Nanobody variants against a DUF1330 domain-containing protein

The target is a DUF1330 domain-containing protein from Pseudomonadota, possibly one domain of a longer chain. Its site combines a helix, where hydrophobic side chains lie among charged ones, with a neighbouring stretch of strand.

Target sequence: MWIRSAFWTGNIKAGQEAAFRQGIDIEMIPGLQRLAGVRGAKALWPHRYEDKAPEHACIVLVEFDSVEAIEHMLASPERAALRKQALRLIEMFDGALTHIDCEVG

Starting nanobody sequence: EVQLVESGGGLVQPGRSLTLSCAASGFLSRINYVGWYRQAPGKQRELVAAIYRGETLYADSVKGRFTISRDNAKNSIYLQMNSLRPEDTALYYCAARNIRVLESPYWGQGTQVTVSS

Backbone model:
Amino acid sequence: MWIRSAFWTGNIKAGQEAAFRQGIDIEMIPGLQRLAGVRGAKALWPHRYEDKAPEHACIVLVEFDSVEAIEHMLASPERAALRKQALRLIEMFDGALTHIDCEVG
Amino acid sequence: EVQLVESGGGLVQPGRSLTLSCAASGFLSRINYVGWYRQAPGKQRELVAAIYRGETLYADSVKGRFTISRDNAKNSIYLQMNSLRPEDTALYYCAARNIRVLESPYWGQGTQVTVSS
Repeated sequence: MWIRSAFWTGNIKAGQEAAFRQGIDIEMIPGLQRLAGVRGAKALWPHRYEDKAPEHACIVLVEFDSVEAIEHMLASPERAALRKQALRLIEMFDGALTHIDCEVG
Repeated sequence: EVQLVESGGGLVQPGRSLTLSCAASGFLSRINYVGWYRQAPGKQRELVAAIYRGETLYADSVKGRFTISRDNAKNSIYLQMNSLRPEDTALYYCAARNIRVLESPYWGQGTQVTVSS
């Protein structure tokens, strides 16, 4: 099991909190779930930060069977269709979007 | 260190066209997000158009009338503005950023576009 995590680090722009959340929960997550090789996708909305944890506004987790499945998804034409939605989310956000691919122990 | 210089603004009549240019210089290899924004007096700055990884986004108010483009060989970003309306009157800014790091965008000084009879 492999998880590709997307970290939205920073702040959602004032007045766009609901639209950003809807863009993640209603549009991006179902779109990711439909991609070939994706076993699951979910958004995490942080409630509490402890121990000087980085202030992520949202974390998106996408599950795969292998690293090769991640590479195939990233190269797929269907993933490119979600890029326009990602651009809309980026315009609602004041911060950075980074990714980490991890093997589940 | 990225510097952005806008040009091409001016006074035009409704229904006419303008092309805005943004010349970029400095360390550009990590810039992955470019856009045009505008601010009318007394209003907040708003997105006009952006490019990210080959995808474009337009504000609803300019769709079908404005086109953003980029010429990487000239390190320039353009905004073709057609069928201009009085409500397009604003100070237009070019912006560039690296969305992969927690940094403020680079902004130009702006170029004024005034659409009136």

All structures and outcomes here are computed, and none has been confirmed by experiment. Numbering runs sequentially along each chain and follows no antibody scheme. Each candidate makes replacements in the running best, initially the starting nanobody. Residues belong to the binder unless assigned to the target.

Would Tyr33 to Phe, Tyr52 to Val and Leu57 to Val likely compromise the binder's hold on the target?

Prediction: Yes, and severely. In the starting design, Tyr33 in CDR1 and Tyr52 in CDR2 cover target Leu87 and Ile90, Tyr33 hydrogen-bonds to target Glu91, and Leu57 lies along the same helix. The variant cannot be placed reliably. Removing a hydroxyl while shrinking two side chains may leave too little to grip the helix.

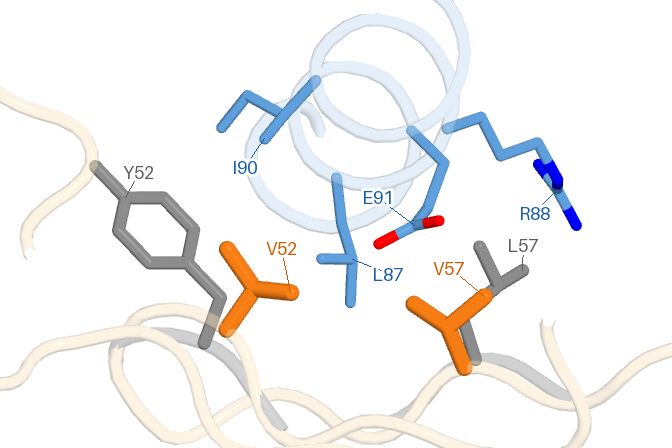
Leu57 to Val and Tyr52 to Val are overlaid on the earlier pose near target Leu87 and Ile90, with old side chains gray, new ones orange and target residues blue. These views use one predicted model apiece and draw its polar contacts as dashes; the text follows the consensus of the predictions, so the two can differ.

With Arg53 to Glu and Ile99 to Val, is binding tightened or loosened?

Prediction: Tightened, by the look of it. Arg53 in CDR2 sits near target Arg79 and Arg83, whereas Glu53 just grazes the latter. In CDR3, Val99 keeps isoleucine's contact with target Ile90 and its backbone hydrogen bond to target Leu97. Relief of charge repulsion is a plausible cause, though not isolated. Both replacements enter the running best.

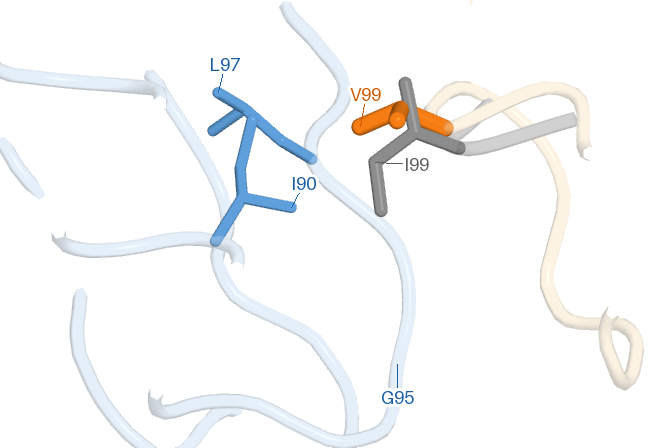
Ile99 to Val is shown with target Ile90, Gly95 and Leu97.

Would the variant with Arg97 to Phe and Val99 to Thr be a stronger or a weaker candidate for binding?

Prediction: Much weaker, it seems. No dependable binding arrangement emerges. Phenylalanine cannot reproduce the side-chain hydrogen bond from Arg97 in CDR3 to the backbone of target Gly95, and threonine would bring a polar group toward target Ile90. Either could be responsible.

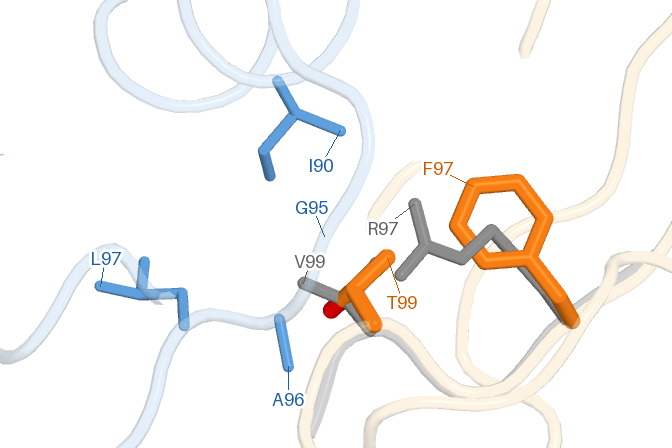
Val99 to Thr and Arg97 to Phe are overlaid on the earlier pose near target Ile90, Gly95 and Leu97.

In the computational model, do Glu53 to Trp, Val99 to Tyr and Arg100 to Asn tighten or loosen the complex?

Prediction: They loosen it. Trp53 rests against target Arg83, Tyr99 hydrogen-bonds to the target backbone at Ile90 and Phe93, and Asn100 does so at target Leu97. These gains do not explain the result. Losing the negative charge at position 53, or Thr56's backbone hydrogen bond to target Lys84, may outweigh them.

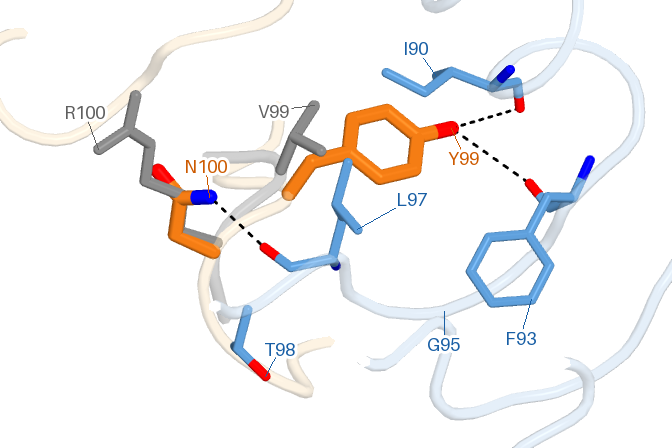
Val99 to Tyr and Arg100 to Asn are shown with target Ile90, Phe93 and Leu97.

Would Tyr33 to Met and Val99 to Ile likely compromise the binder's hold?

Prediction: Unlikely; the hold probably stays about the same. Met33 still lies against target Leu87, Ile90 and Glu91 without tyrosine's hydrogen bond, and Ile99 matches valine's contacts. That bond may be dispensable, or offset by gains such as a salt bridge from Glu55 to target Arg83. Neither replacement is kept.

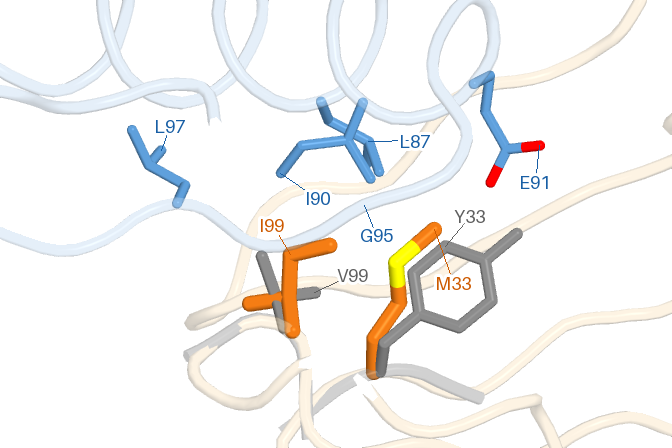
Tyr33 to Met and Val99 to Ile are shown with target Leu87, Ile90 and Glu91.

With Ala50 to Val and Tyr52 to Ile, is binding tightened or loosened?

Prediction: Seemingly neither. Position 50 in CDR2 stays at the fringe of the interface. Ile52 gives up target Arg83 but still covers target Leu87 and Ile90, suggesting that an aliphatic side chain can serve here. Thr56 loses its backbone hydrogen bond, while Arg100 gains a bond to the backbone of target Leu97. The running best stands.

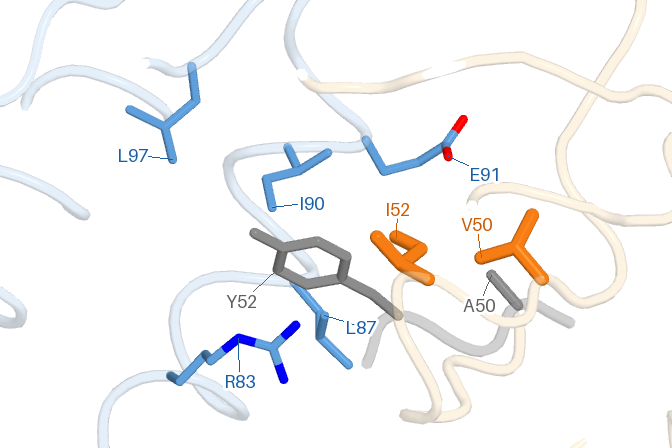
Tyr52 to Ile and Ala50 to Val are shown with target Arg83, Leu87, Ile90 and Glu91.

Would Arg97 to Ile, Arg100 to Thr and Leu102 to Phe make a stronger or a weaker candidate?

Prediction: Far weaker, it seems. The model finds no trustworthy placement. In the running best, Arg97 bonds to the target strand, Arg100 skims it, and Leu102 rests on target Thr9, Gly95 and Ala96. Losing the hydrogen-bond donor at 97 or adding bulk at 102 could unseat CDR3.

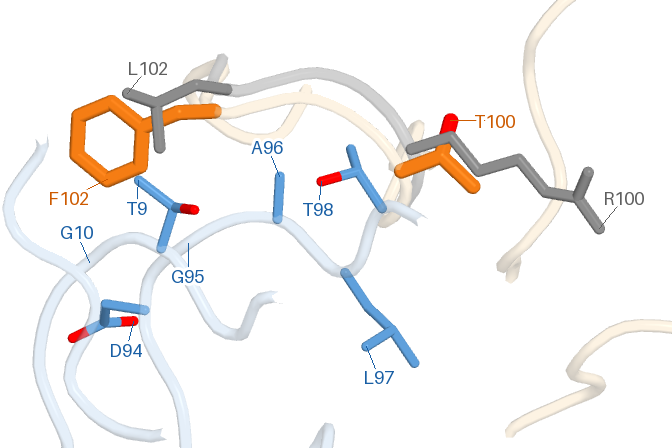
Leu102 to Phe and Arg100 to Thr are overlaid on the earlier pose near target Thr9, Gly95, Ala96 and Leu97.

In the model, do Tyr33 to Ile, Glu55 to Trp and Arg97 to Glu tighten or loosen the complex?

Prediction: They loosen it greatly. The pose is too uncertain to give new contacts. Trp55 removes a CDR2 negative charge beside target Arg83 and Lys84, and the Glu97 side chain cannot donate a hydrogen bond to target Gly95. Loss of that donor is a recurring suspect, although it never occurs alone.

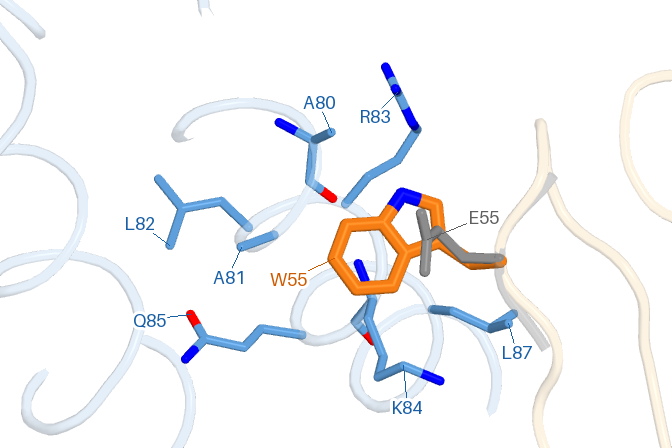
Glu55 to Trp is overlaid on the earlier pose near target Ala80, Arg83 and Lys84.

Would Tyr33 to Val and Tyr52 to Trp likely compromise the binder's hold?

Prediction: Unlikely; the hold would probably tighten. Val33 only brushes the helix and loses the hydrogen bond to target Glu91, while Trp52 keeps tyrosine's contacts and reaches target Ala86. Glu53 gains a salt bridge with target Arg83, and Arg97 shifts its bond along the target backbone from Gly95 to Ile90. The smaller residue may make room for the larger ring. Both replacements are carried forward.

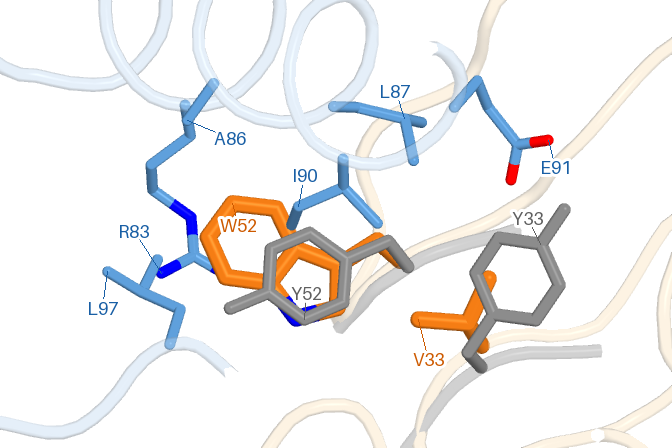
Tyr52 to Trp and Tyr33 to Val are shown with target Arg83, Ala86, Leu87 and Ile90.

With Glu55 to Asp and Leu57 to Ile, is binding tightened or loosened?

Prediction: Seemingly neither. Asp55 adds a salt bridge to its contact with target Arg83, and Ile57 reaches target Lys84 while staying on target Leu87 and Arg88. Both preserve the character of the side chain, which may be why little changes. Neither is kept.

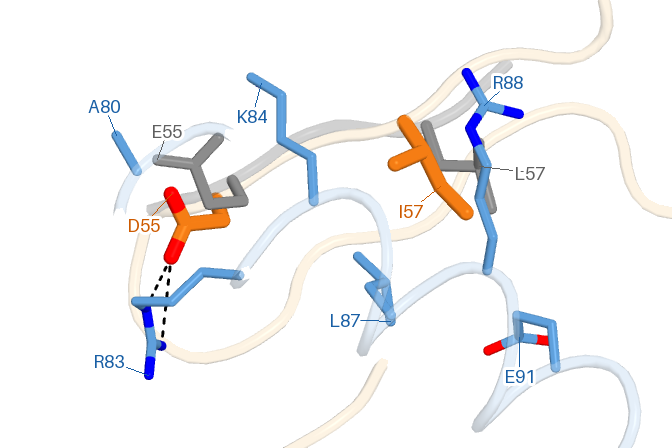
Leu57 to Ile and Glu55 to Asp are shown with target Arg83, Lys84, Leu87 and Arg88.

Would the variant with Ile51 to Leu and Thr56 to Val be a stronger or a weaker candidate?

Prediction: Neither; it seems equivalent. In CDR2, position 51 loses only a glancing contact with target Leu87. Val56 retains the hydrogen bond to target Lys84, which uses the backbone and so needs no threonine hydroxyl. The running best is unchanged.

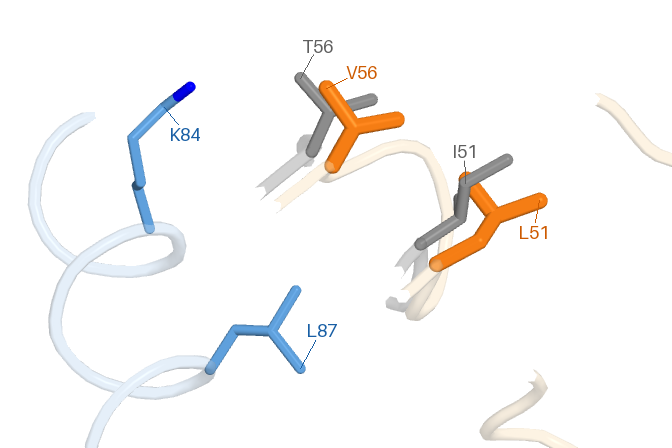
Thr56 to Val and Ile51 to Leu are shown with target Lys84 and Leu87.

In the model, do Trp52 to Tyr, Arg97 to Lys and Leu102 to Pro tighten or loosen the complex?

Prediction: They loosen it. Tyr52 falls short of target Ala86, and Lys97 lacks arginine's bonds to the target backbone at Ile90 and Phe93. Pro102 keeps target Ala96 but leaves target Thr9 and Gly95, and Thr56 loses its backbone bond. Proline's constrained backbone may distort CDR3.

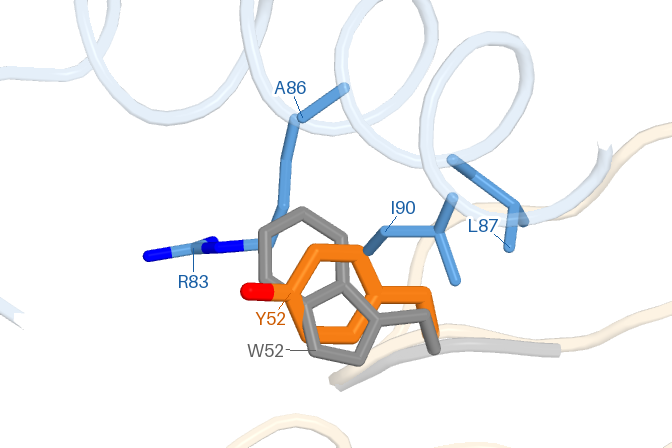
Trp52 to Tyr is shown with target Arg83, Ala86, Leu87 and Ile90.

Would Ile31 to Tyr, Trp52 to Tyr and Arg97 to Lys likely compromise the binder's hold?

Prediction: Unlikely; the hold would probably tighten. Tyr52 again gives up target Ala86, but Lys97 now hydrogen-bonds to the backbone of target Gly95. Position 31 in CDR1 has no consistent target contact before or after, so the contacts leave the gain unexplained. The contrast with the previous candidate could come from keeping Leu102, adding Tyr31, or both. All three replacements join the running best.

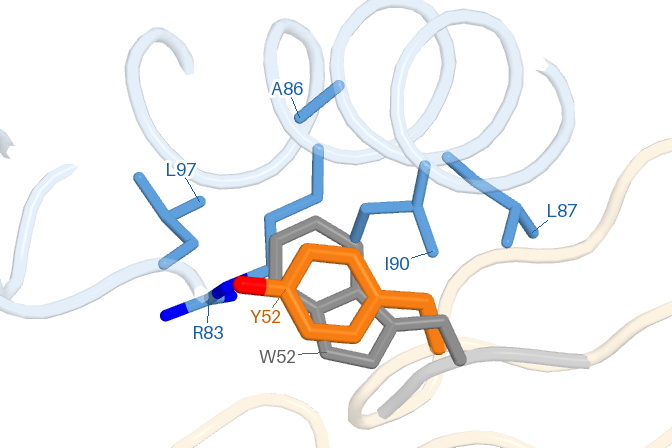
Trp52 to Tyr is shown with target Arg83, Ala86, Leu87, Ile90 and Leu97.

With Thr56 to Trp, Val99 to Trp and Arg100 to Phe, is binding tightened or loosened?

Prediction: Greatly loosened, by the look of it. The variant has no reliable docked position. Thr56 and Val99 lie close enough for backbone bonds to target Lys84 and Leu97 respectively, and Arg100 skirts the strand. Large aromatic groups may prevent that close approach.

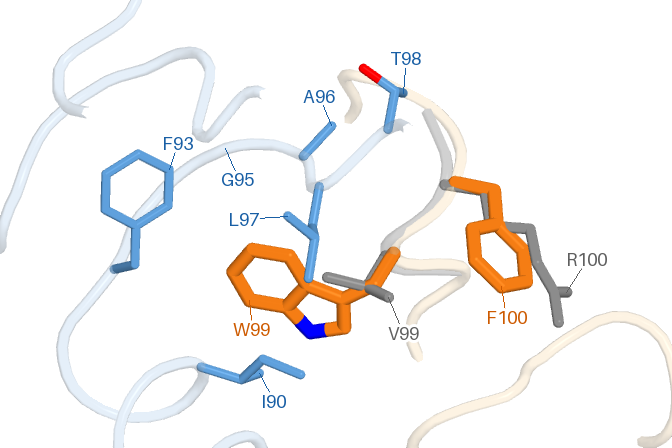
Val99 to Trp and Arg100 to Phe are overlaid on the earlier pose near target Ile90, Leu97 and Thr98.

Would Glu55 to Asp, Val99 to Leu and Leu102 to His make a stronger or a weaker candidate?

Prediction: Much weaker, it seems. Asp55 leaves target Ala80 and forms a salt bridge with target Arg83, while Glu53 loses its own and Thr56 loses its backbone bond. Leu99 retains valine's contacts, but His102 loses target Thr9 and Ala96. Since Asp55 appears earlier in a neutral candidate, the CDR3 replacements are the likelier causes.

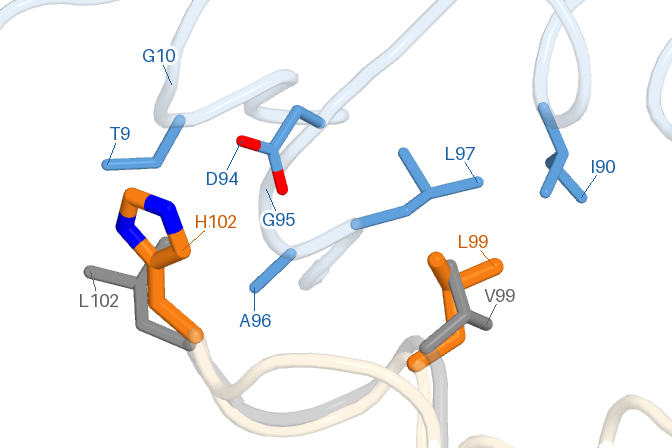
Val99 to Leu and Leu102 to His are shown with target Thr9, Ile90, Gly95 and Ala96.

In the model, do Ile51 to Phe, Thr56 to Glu and Val99 to Leu tighten or loosen the complex?

Prediction: They loosen it substantially. Leu99 preserves the contacts with target Ile90 and Leu97, but neither Phe51 nor Glu56 engages the target consistently. The backbone bond to target Lys84 disappears, as do Glu53's salt bridge and Glu55's packing with target Arg83. This suggests that CDR2 shifts on the helix.

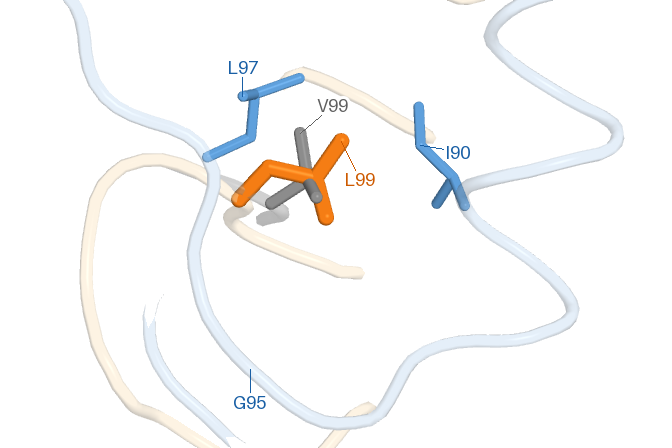
Val99 to Leu is shown with target Ile90, Gly95 and Leu97.

Would Ala50 to Val, Thr56 to Met and Val101 to Ser likely compromise the binder's hold?

Prediction: Yes, likely by a wide margin. Val50 stays on target Leu87 and adds target Glu91, while Ser101 in CDR3 grazes the strand as valine does. Met56 loses the backbone bond to target Lys84. That may contribute, but the contacts do not account for so large a drop.

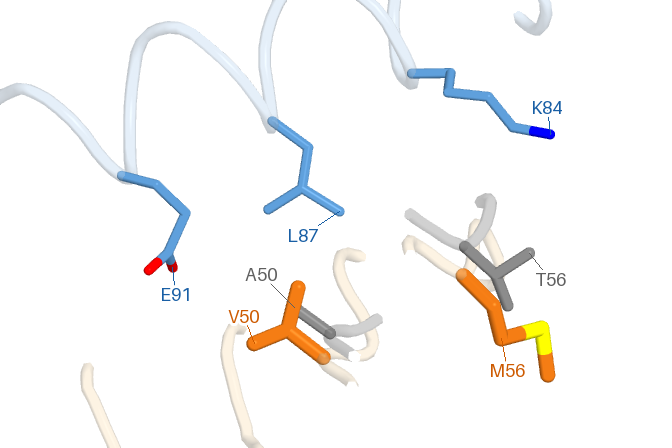
Ala50 to Val and Thr56 to Met are shown with target Lys84, Leu87 and Glu91.

With Tyr52 to Trp and Leu57 to Phe, is binding tightened or loosened?

Prediction: Sharply loosened, by the look of it. Trp52 reaches target Ala86, and Phe57 moves off target Arg88 onto target Arg83 and Lys84. New salt bridges form, but Thr56's backbone bond and Leu47's contact with target Glu91 are lost. Trp52 features in an earlier running best, so the trouble may lie with Phe57 or with combining the two rings.

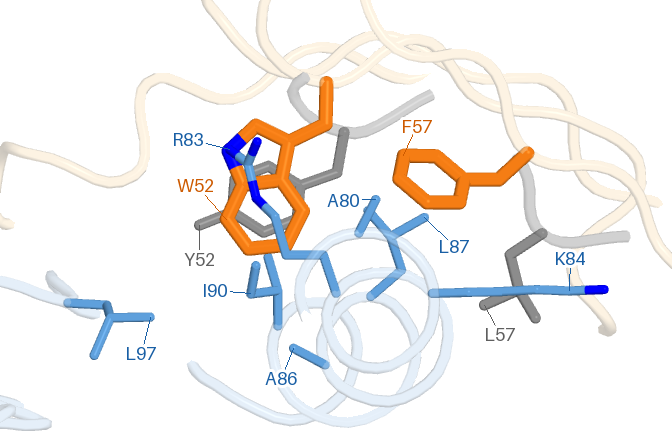
Tyr52 to Trp and Leu57 to Phe are shown with target Arg83, Lys84, Ala86 and Leu87.

The best design overall differs from the start by Ile31 to Tyr, Tyr33 to Val, Arg53 to Glu, Arg97 to Lys and Ile99 to Val. Its predicted binding is far better than the start's, and its interface is modelled with confidence.

Final sequence: EVQLVESGGGLVQPGRSLTLSCAASGFLSRYNVVGWYRQAPGKQRELVAAIYEGETLYADSVKGRFTISRDNAKNSIYLQMNSLRPEDTALYYCAAKNVRVLESPYWGQGTQVTVSS

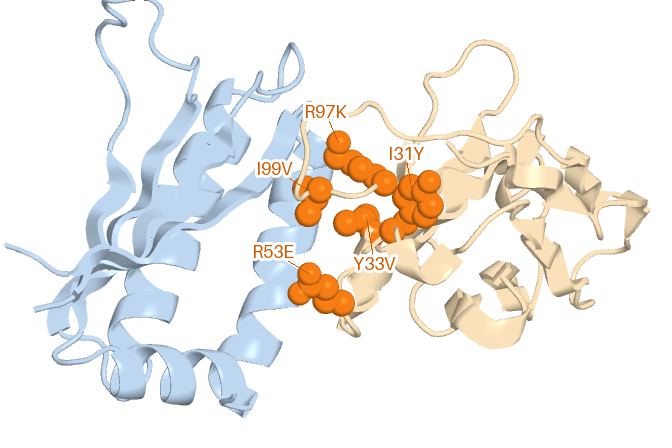
The whole final complex is shown with the target pale blue, the binder pale orange and side chains that differ from the start as orange spheres.

Along the helix, the predictions favor hydrophobic cover for target Leu87 and Ile90, supplied chiefly by Tyr52, Leu57 and Val99. Position 52 also accommodates tryptophan or isoleucine in some settings, and position 33 can be small. Acidic residues at 53 and 55 suit target Arg83, framework Tyr37 and Leu47 meet target Glu91, and the backbone at 56 bonds to target Lys84. Along the strand, the predictions favor a lysine or arginine donor at 97, valine or isoleucine at 99 with its backbone paired to target Leu97, and leucine at 102.

They argue against positive charge at 53, hydrophobic or acidic residues at 97, longer side chains at 56, valine or phenylalanine at 57, threonine, leucine or aromatics at 99, and replacing Leu102. Each of these cautions is inferred from candidates carrying several replacements. Extra contacts alone do not ensure better predicted binding, and the favored designs keep CDR2 seated on the helix and CDR3 paired with the strand.